# Designing a minibinder against a DELTA-thalatoxin-Avl1a-like protein

The target is the DELTA-thalatoxin-Avl1a-like protein from Polypteridae.

Target sequence: MAEQIFKLTDPSLDLAVENTSKSIDSNRNVTIQLLNCSSTFILRNPKYFCSSGFNITPPPSILPKETAAIMCFTKRKVVPRGCVGVLTYELAKGDEESTVSCLAIMFSNPYDYFLYNIWCAAGIIEPNQACDEVLFRQMYDEKGDNRFSRMKASDNMSIYNAKDVIIKAKISDKRNAVLKVEMLDRNSYS

Starting minibinder sequence: DEDDNVELSEEGEKIMEQAYKILDTEDYSKENLQRILALMRQALGADRLNRFLAKVKRAGDEGNKDELKRLDQLKPYWPVIIFVFRQLAAQ

Predicted complex (target, then binder):
Amino acid sequence: MAEQIFKLTDPSLDLAVENTSKSIDSNRNVTIQLLNCSSTFILRNPKYFCSSGFNITPPPSILPKETAAIMCFTKRKVVPRGCVGVLTYELAKGDEESTVSCLAIMFSNPYDYFLYNIWCAAGIIEPNQACDEVLFRQMYDEKGDNRFSRMKASDNMSIYNAKDVIIKAKISDKRNAVLKVEMLDRNSYS
Amino acid sequence: DEDDNVELSEEGEKIMEQAYKILDTEDYSKENLQRILALMRQALGADRLNRFLAKVKRAGDEGNKDELKRLDQLKPYWPVIIFVFRQLAAQ
Repeated sequence: MAEQIFKLTDPSLDLAVENTSKSIDSNRNVTIQLLNCSSTFILRNPKYFCSSGFNITPPPSILPKETAAIMCFTKRKVVPRGCVGVLTYELAKGDEESTVSCLAIMFSNPYDYFLYNIWCAAGIIEPNQACDEVLFRQMYDEKGDNRFSRMKASDNMSIYNAKDVIIKAKISDKRNAVLKVEMLDRNSYS
Repeated sequence: DEDDNVELSEEGEKIMEQAYKILDTEDYSKENLQRILALMRQALGADRLNRFLAKVKRAGDEGNKDELKRLDQLKPYWPVIIFVFRQLAAQ
């Protein structure tokens, strides 16, 4: 699937997310709807690590201010393993500006729902932290870490308040999970 | 515990690849699940497979999710044993 960037007000965004999620030919997948609601920061240089599964709709290399994108991950079909990983984006004020920090998003849609729940986490990490198994384990396992907020798939939304941004995340409790992530300017609440 | 982490022979690994391919169809009919069990029996041996299934059953009956998670993290045939056992028990 080709990457696609939407204006935040595009009425087709929610339907595109739904259609993308339904189109994935697996029984464990995660469609991420990433909304960059910041008028200050672009998101750039995505990286991801999959503990299990792989990417099928890539994150755009740059997600401009006040835009949204859809990206997808799915399980591998060989073994009963789920769709589990972490994605990072660098925050910068513009193409020519230094990276300020990184957005980190963890998703876990496990194969065995008897043993495990669906989880997400989102937050802000230092630019020098690698997007790897260590970051995944920190975001999945650690409670009370001040860099991110964790949430099971539920009616509740995860909210993480960082210095410059607020990160909201919610993952649906479904085999074809939708993870909605919003990054907002902190000053929009003052 | 040492039995839990037995290495398969090269031939056993190729047999298990056939089981993984059946799982890949995502057709979890009783027929397909029985075919996977037959392949696992060939790869692991009947006695070992029976011991592994009994271990999964015991952990399940006791509500011991920690033991199931421990097994799930071992050799790739463990998540298959756990999944297939649970699917067949539900039928």

All structures and outcomes here are computed predictions rather than measurements, and real binding may differ.

## Helix 4 and the target's Leu115 and Tyr116

The first trial makes Asp72Ser in the starting design, which is the current lead. The binder's Asp72 rests against target Leu115 and hydrogen-bonds to target Tyr116 and, through its backbone, to target Arg81. Is the variant better, worse or tied?

Far worse, by prediction. The binder no longer has a reliable placement on the target. Serine keeps the backbone but is shorter and uncharged, so aspartate's reach or charge probably matters here.

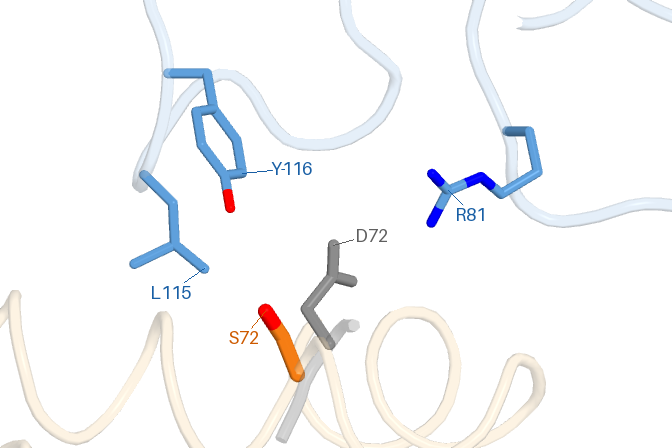
Asp72Ser, with the old side chain in gray, the new one in orange, and target Arg81, Leu115 and Tyr116 in blue. These views use one predicted model apiece and draw its polar contacts as dashes; the discussion ignores those that don't recur across predictions.

Lys69Trp replaces a binder lysine that lies against target Leu115 and Tyr116 and hydrogen-bonds to the Leu115 backbone. Is this variant worse at binding than the current lead?

Yes, it is predicted to be worse, and its contacts are too uncertain to describe. A rigid, bulky indole may be unable to follow lysine's flexible path to the target backbone.

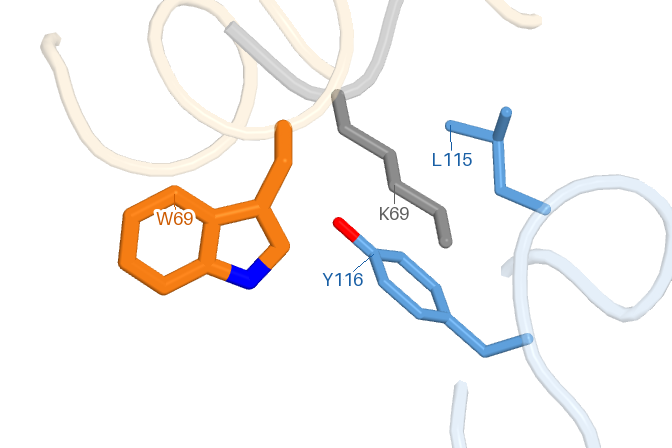
Lys69Trp beside target Leu115 and Tyr116.

The binder's Leu68 makes a nonpolar contact with target Leu115. Can Leu68Lys be ordered without worrying about lost binding?

No, predicted binding drops sharply, and no dependable complex emerges. The likely cost is trading a hydrophobic pairing of leucines for a charged group that prefers water.

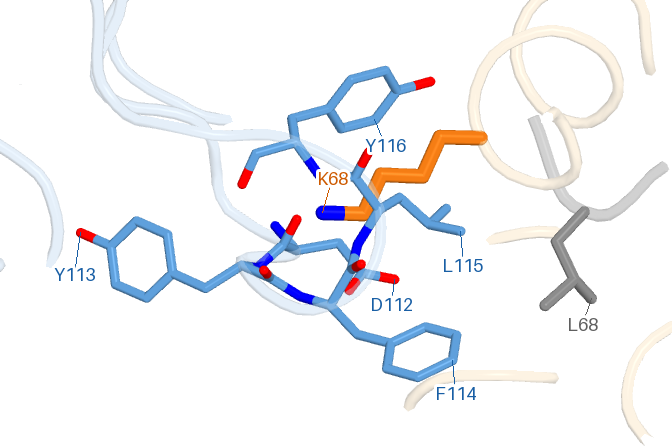
Leu68Lys laid onto the earlier design's pose, with target Asp112, Tyr113, Phe114, Leu115 and Tyr116.

Leu68Arg changes the same binder leucine next to target Leu115. If the budget covers only variants that improve binding, does it qualify?

It does not: computed binding falls steeply, again without a trustworthy arrangement of the two chains. Both long, positive side chains fare badly, which suggests that this position needs a compact, nonpolar one.

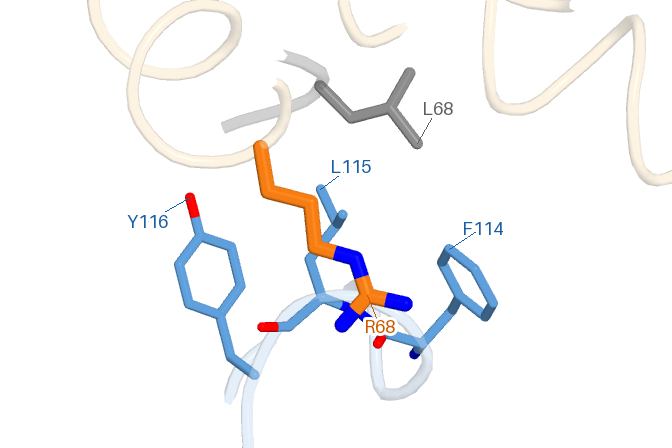
Leu68Arg laid onto the earlier design's pose, with target Phe114, Leu115 and Tyr116.

## Helix 1 and the following loop

Tyr20Phe removes the hydroxyl from a binder tyrosine on helix 1 that leans on target Val78. Is the effect on affinity enhancing, neutral or detrimental?

Strongly detrimental, in the prediction, and the binding position becomes uncertain. The hydroxyl appears to matter, although the contact with Val78 does not explain why.

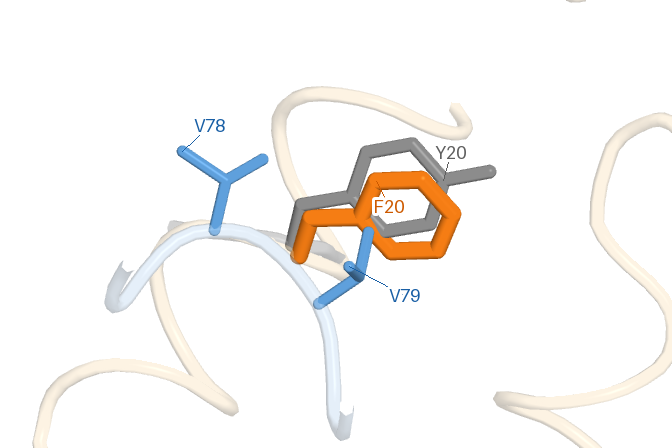
Tyr20Phe laid onto the earlier design's pose, with target Val78 and Val79.

In the following loop, the binder's Glu26 sits against target Asn27. How should Glu26Gln rank against the current lead?

Below it in predicted binding. Gln26 only grazes target Asn27 and Arg175. Glutamine keeps roughly the same shape without the negative charge, so weaker attraction to the nearby arginine is a plausible cause.

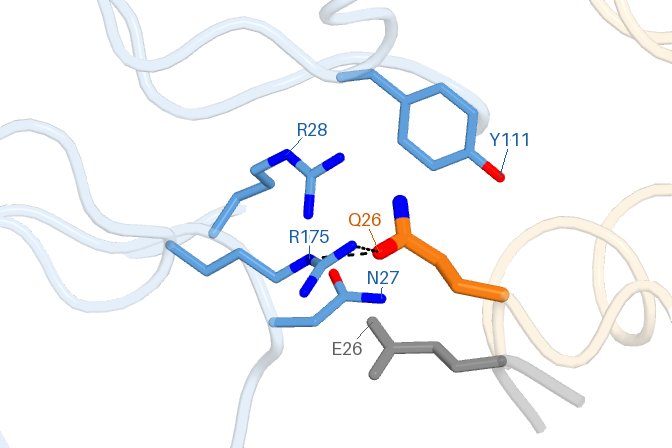
Glu26Gln with target Asn27, Arg28, Tyr111 and Arg175, the old binder laid onto the new pose.

## Helix 5 and the target's Asp112 and Phe114

The binder's Arg86, on helix 5, forms a salt bridge with target Asp112 and lies against target Phe114. Which tag fits Arg86Phe: better, worse or tie?

A predicted tie, so the current lead stays. Phe86 still meets Phe114, but the salt bridge is gone, and binder Lys65 stops packing against that ring. Contact between the two aromatic rings may offset these losses.

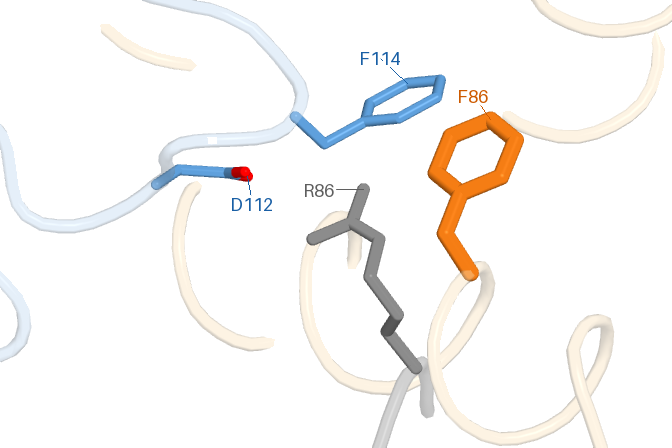
Arg86Phe beside target Asp112 and Phe114.

Arg86Asn puts a short amide in place of the same binder arginine, which spans target Asp112 and Phe114. Does it bind worse than the current lead?

Yes, it is modelled as far worse, with no convincing bound position. Asparagine offers neither a charge for Asp112 nor a broad surface for Phe114. Since phenylalanine is tolerated, the missing surface may be the more telling difference.

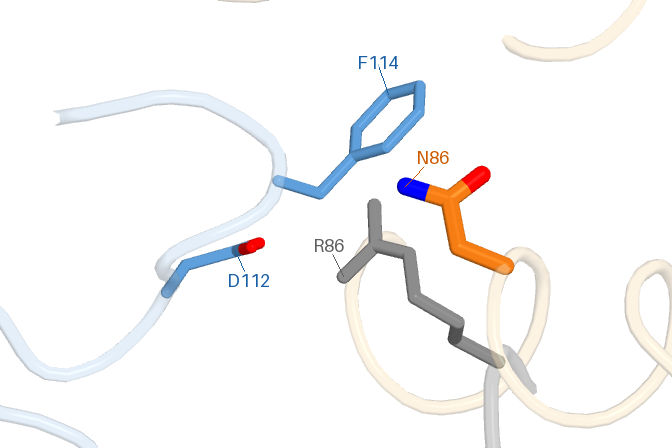
Arg86Asn beside target Asp112 and Phe114.

## From helix 4 through the loop into helix 5

Lys69Arg returns to the binder lysine that touches target Leu115 and Tyr116 and hydrogen-bonds to the Leu115 backbone. Can it be ordered without fear of losing binding?

Yes, binding is expected to improve, and this variant becomes the current lead. Arg69 makes the same contacts, so they alone do not explain the gain. Unlike tryptophan, arginine remains flexible and positive, and its guanidinium group may offer better hydrogen-bond geometry than lysine's amine.

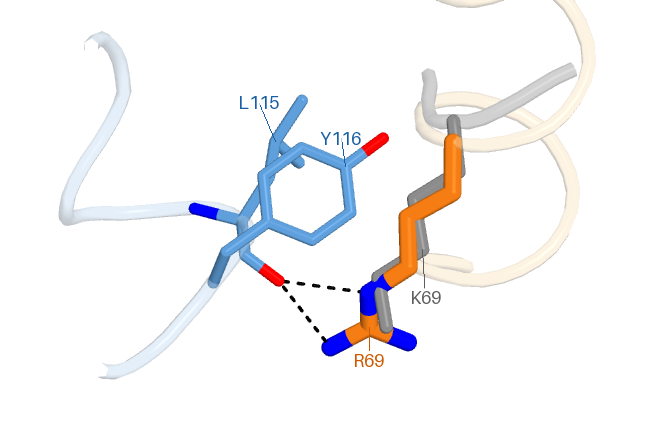
Lys69Arg beside target Leu115 and Tyr116.

In the current lead, binder Gln73 on helix 4 only brushes target Arg81 and Tyr116. Does Gln73Ala earn a place in a budget reserved for improvements?

No, predicted binding goes down. Ala73 keeps a faint contact with Arg81, and the binder shifts. Its Trp78 now meets target Pro80 and Arg81, and its Phe85 meets target Asp112. However, binder Asp72 loses its hydrogen bond to Tyr116, and binder Pro79 and Val80 leave Pro80. Glutamine may therefore help hold the binder in register despite its light contact.

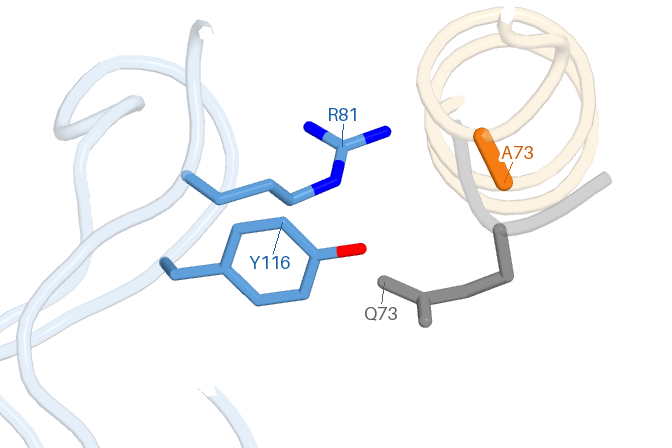
Gln73Ala beside target Arg81 and Tyr116.

Binder Pro76, in the loop between helices 4 and 5, has only marginal contact with target Arg81. Is Pro76Asn enhancing, neutral or detrimental for affinity?

Enhancing, by prediction, and the current lead now carries Lys69Arg+Pro76Asn. Asn76 settles against target Pro80 and hydrogen-bonds to Arg81, while binder Glu17 gains contact with target Val78. The amide supplies a hydrogen bond that proline's side chain cannot, which probably helps, and a freer loop may contribute.

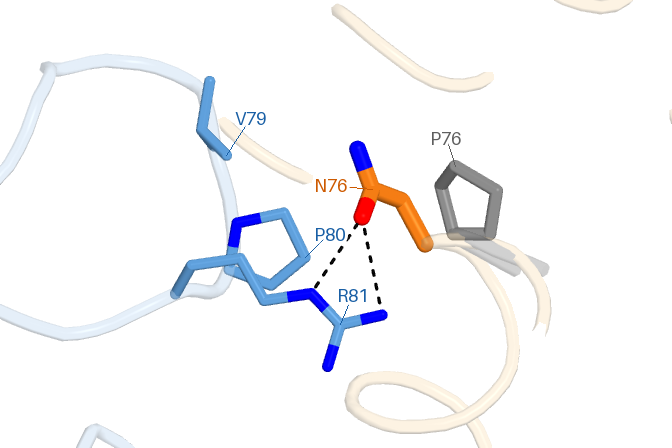
Pro76Asn beside target Val79, Pro80 and Arg81.

Binder Phe83, on helix 5, has no consistent contact with the target. Where should Phe83Ile rank relative to the current lead?

Above it in computed binding, so the current lead becomes Lys69Arg+Pro76Asn+Phe83Ile. Ile83 fits against target Tyr111 and Asp112. Binder Leu23 also reaches Tyr111, and binder Asp24 hydrogen-bonds to Tyr111 and, through its backbone, to target Asn27. Binder Glu26 gives up its own contacts with Asn27. The smaller, branched side chain seems to let helices 1 and 5 close around Tyr111.

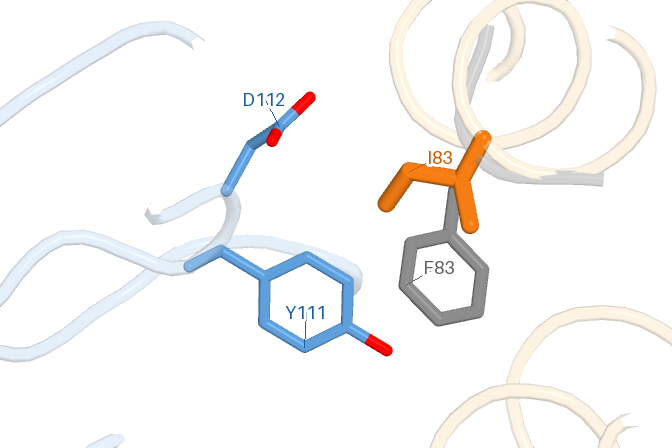
Phe83Ile beside target Tyr111 and Asp112.

## Acidic residues in and after helix 1

Binder Glu26 now forms salt bridges with target Arg28 and Arg175. Should Glu26Asp be tagged better, worse or tie?

The prediction is a tie, and Glu26 stays. Asp26 keeps the bridge to Arg175 and exchanges the one to Arg28 for packing and a hydrogen bond with target Asn27. Together with the glutamine result, obtained on an earlier design, this suggests that charge matters more than length.

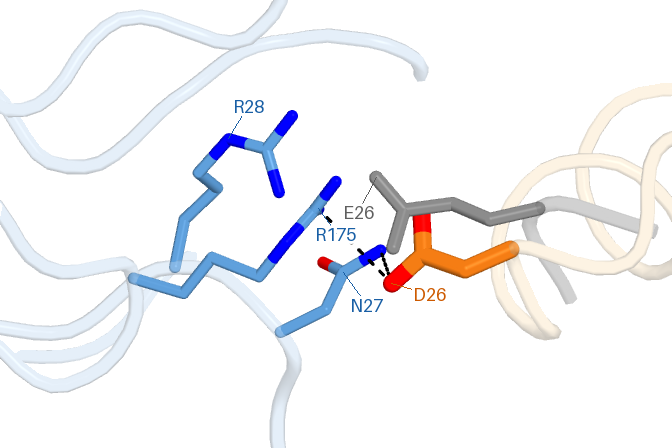
Glu26Asp beside target Asn27, Arg28 and Arg175.

Binder Glu17, on helix 1, only skims target Val78 in the current lead. Is Glu17Asp worse at binding?

No, the two are predicted to be comparable, and the edit is not kept. Asp17 rests more fully against Val78, but an acidic group probably gains little from touching a nonpolar side chain.

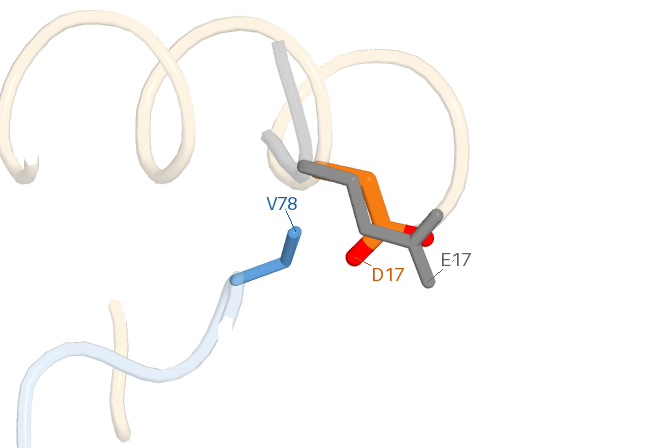
Glu17Asp beside target Val78.

Glu17Ile makes the same binder position, at the edge of target Val78, hydrophobic. Can it be ordered without concern for binding?

Yes, binding is expected to hold steady, and the current lead is unchanged. Ile17 hardly reaches Val78 either. Acidic and nonpolar residues fare alike, so this position appears peripheral.

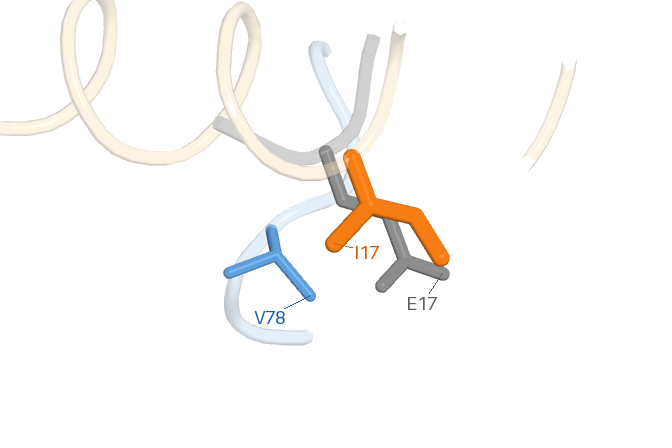
Glu17Ile beside target Val78.

## Helix 4 and the target's Phe114

Binder Lys65 lies along target Phe114 and hydrogen-bonds to its backbone. With funds only for improved binding, does Lys65Leu qualify?

It does not: predicted binding is flat, so Lys65 stays. Leu65 makes only glancing contact with target Phe114 and Leu115. Elsewhere, the backbone of binder Leu74 gains a hydrogen bond to target Arg81, binder Ile82 loses contact with Leu115, and binder Asp72 comes close to the like charge of target Asp112. These changes may balance out, or the lysine's contacts may contribute little.

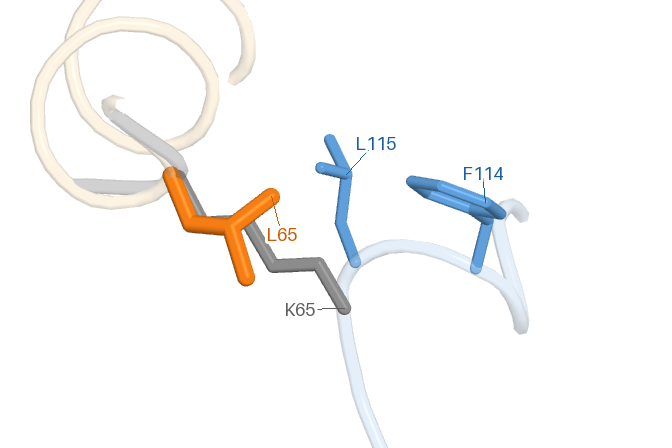
Lys65Leu beside target Phe114 and Leu115.

## The whole interface

The best design in the series is Lys69Arg+Pro76Asn+Phe83Ile. It is predicted to bind far better than the start, and its interface is modelled with confidence.

Final sequence: DEDDNVELSEEGEKIMEQAYKILDTEDYSKENLQRILALMRQALGADRLNRFLAKVKRAGDEGNKDELRRLDQLKNYWPVIIIVFRQLAAQ

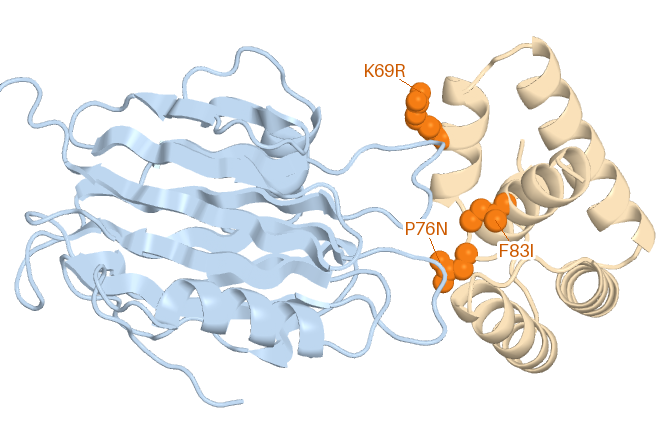
The final complex, with the target in pale blue, the binder in pale orange, and the side chains changed by Lys69Arg+Pro76Asn+Phe83Ile as orange spheres.

The predictions favor a binder that holds several target loops at once. Against target Leu115 and Tyr116, binder helix 4 does best with nonpolar leucine at 68, flexible and positive arginine at 69, and hydrogen-bonding Asp72 and Gln73. In the final design, Asp72 also forms a salt bridge with target Arg81, which the amide of binder Asn76 engages too.

Around target Tyr111, Asp112 and Phe114, the predictions favor branched, nonpolar isoleucine at binder position 83 and a large side chain, arginine or phenylalanine, at 86. They also favor tyrosine at binder position 20, against target Val78 and Pro80, and an acid at 26, near target Arg28 and Arg175. Binder positions 17 and 65 tolerate the replacements tried.

On the same evidence, the binder changes to avoid are a positive charge at 68, tryptophan at 69, smaller side chains such as Ser72, Ala73 or Asn86, and removal of the hydroxyl at 20 or the charge at 26.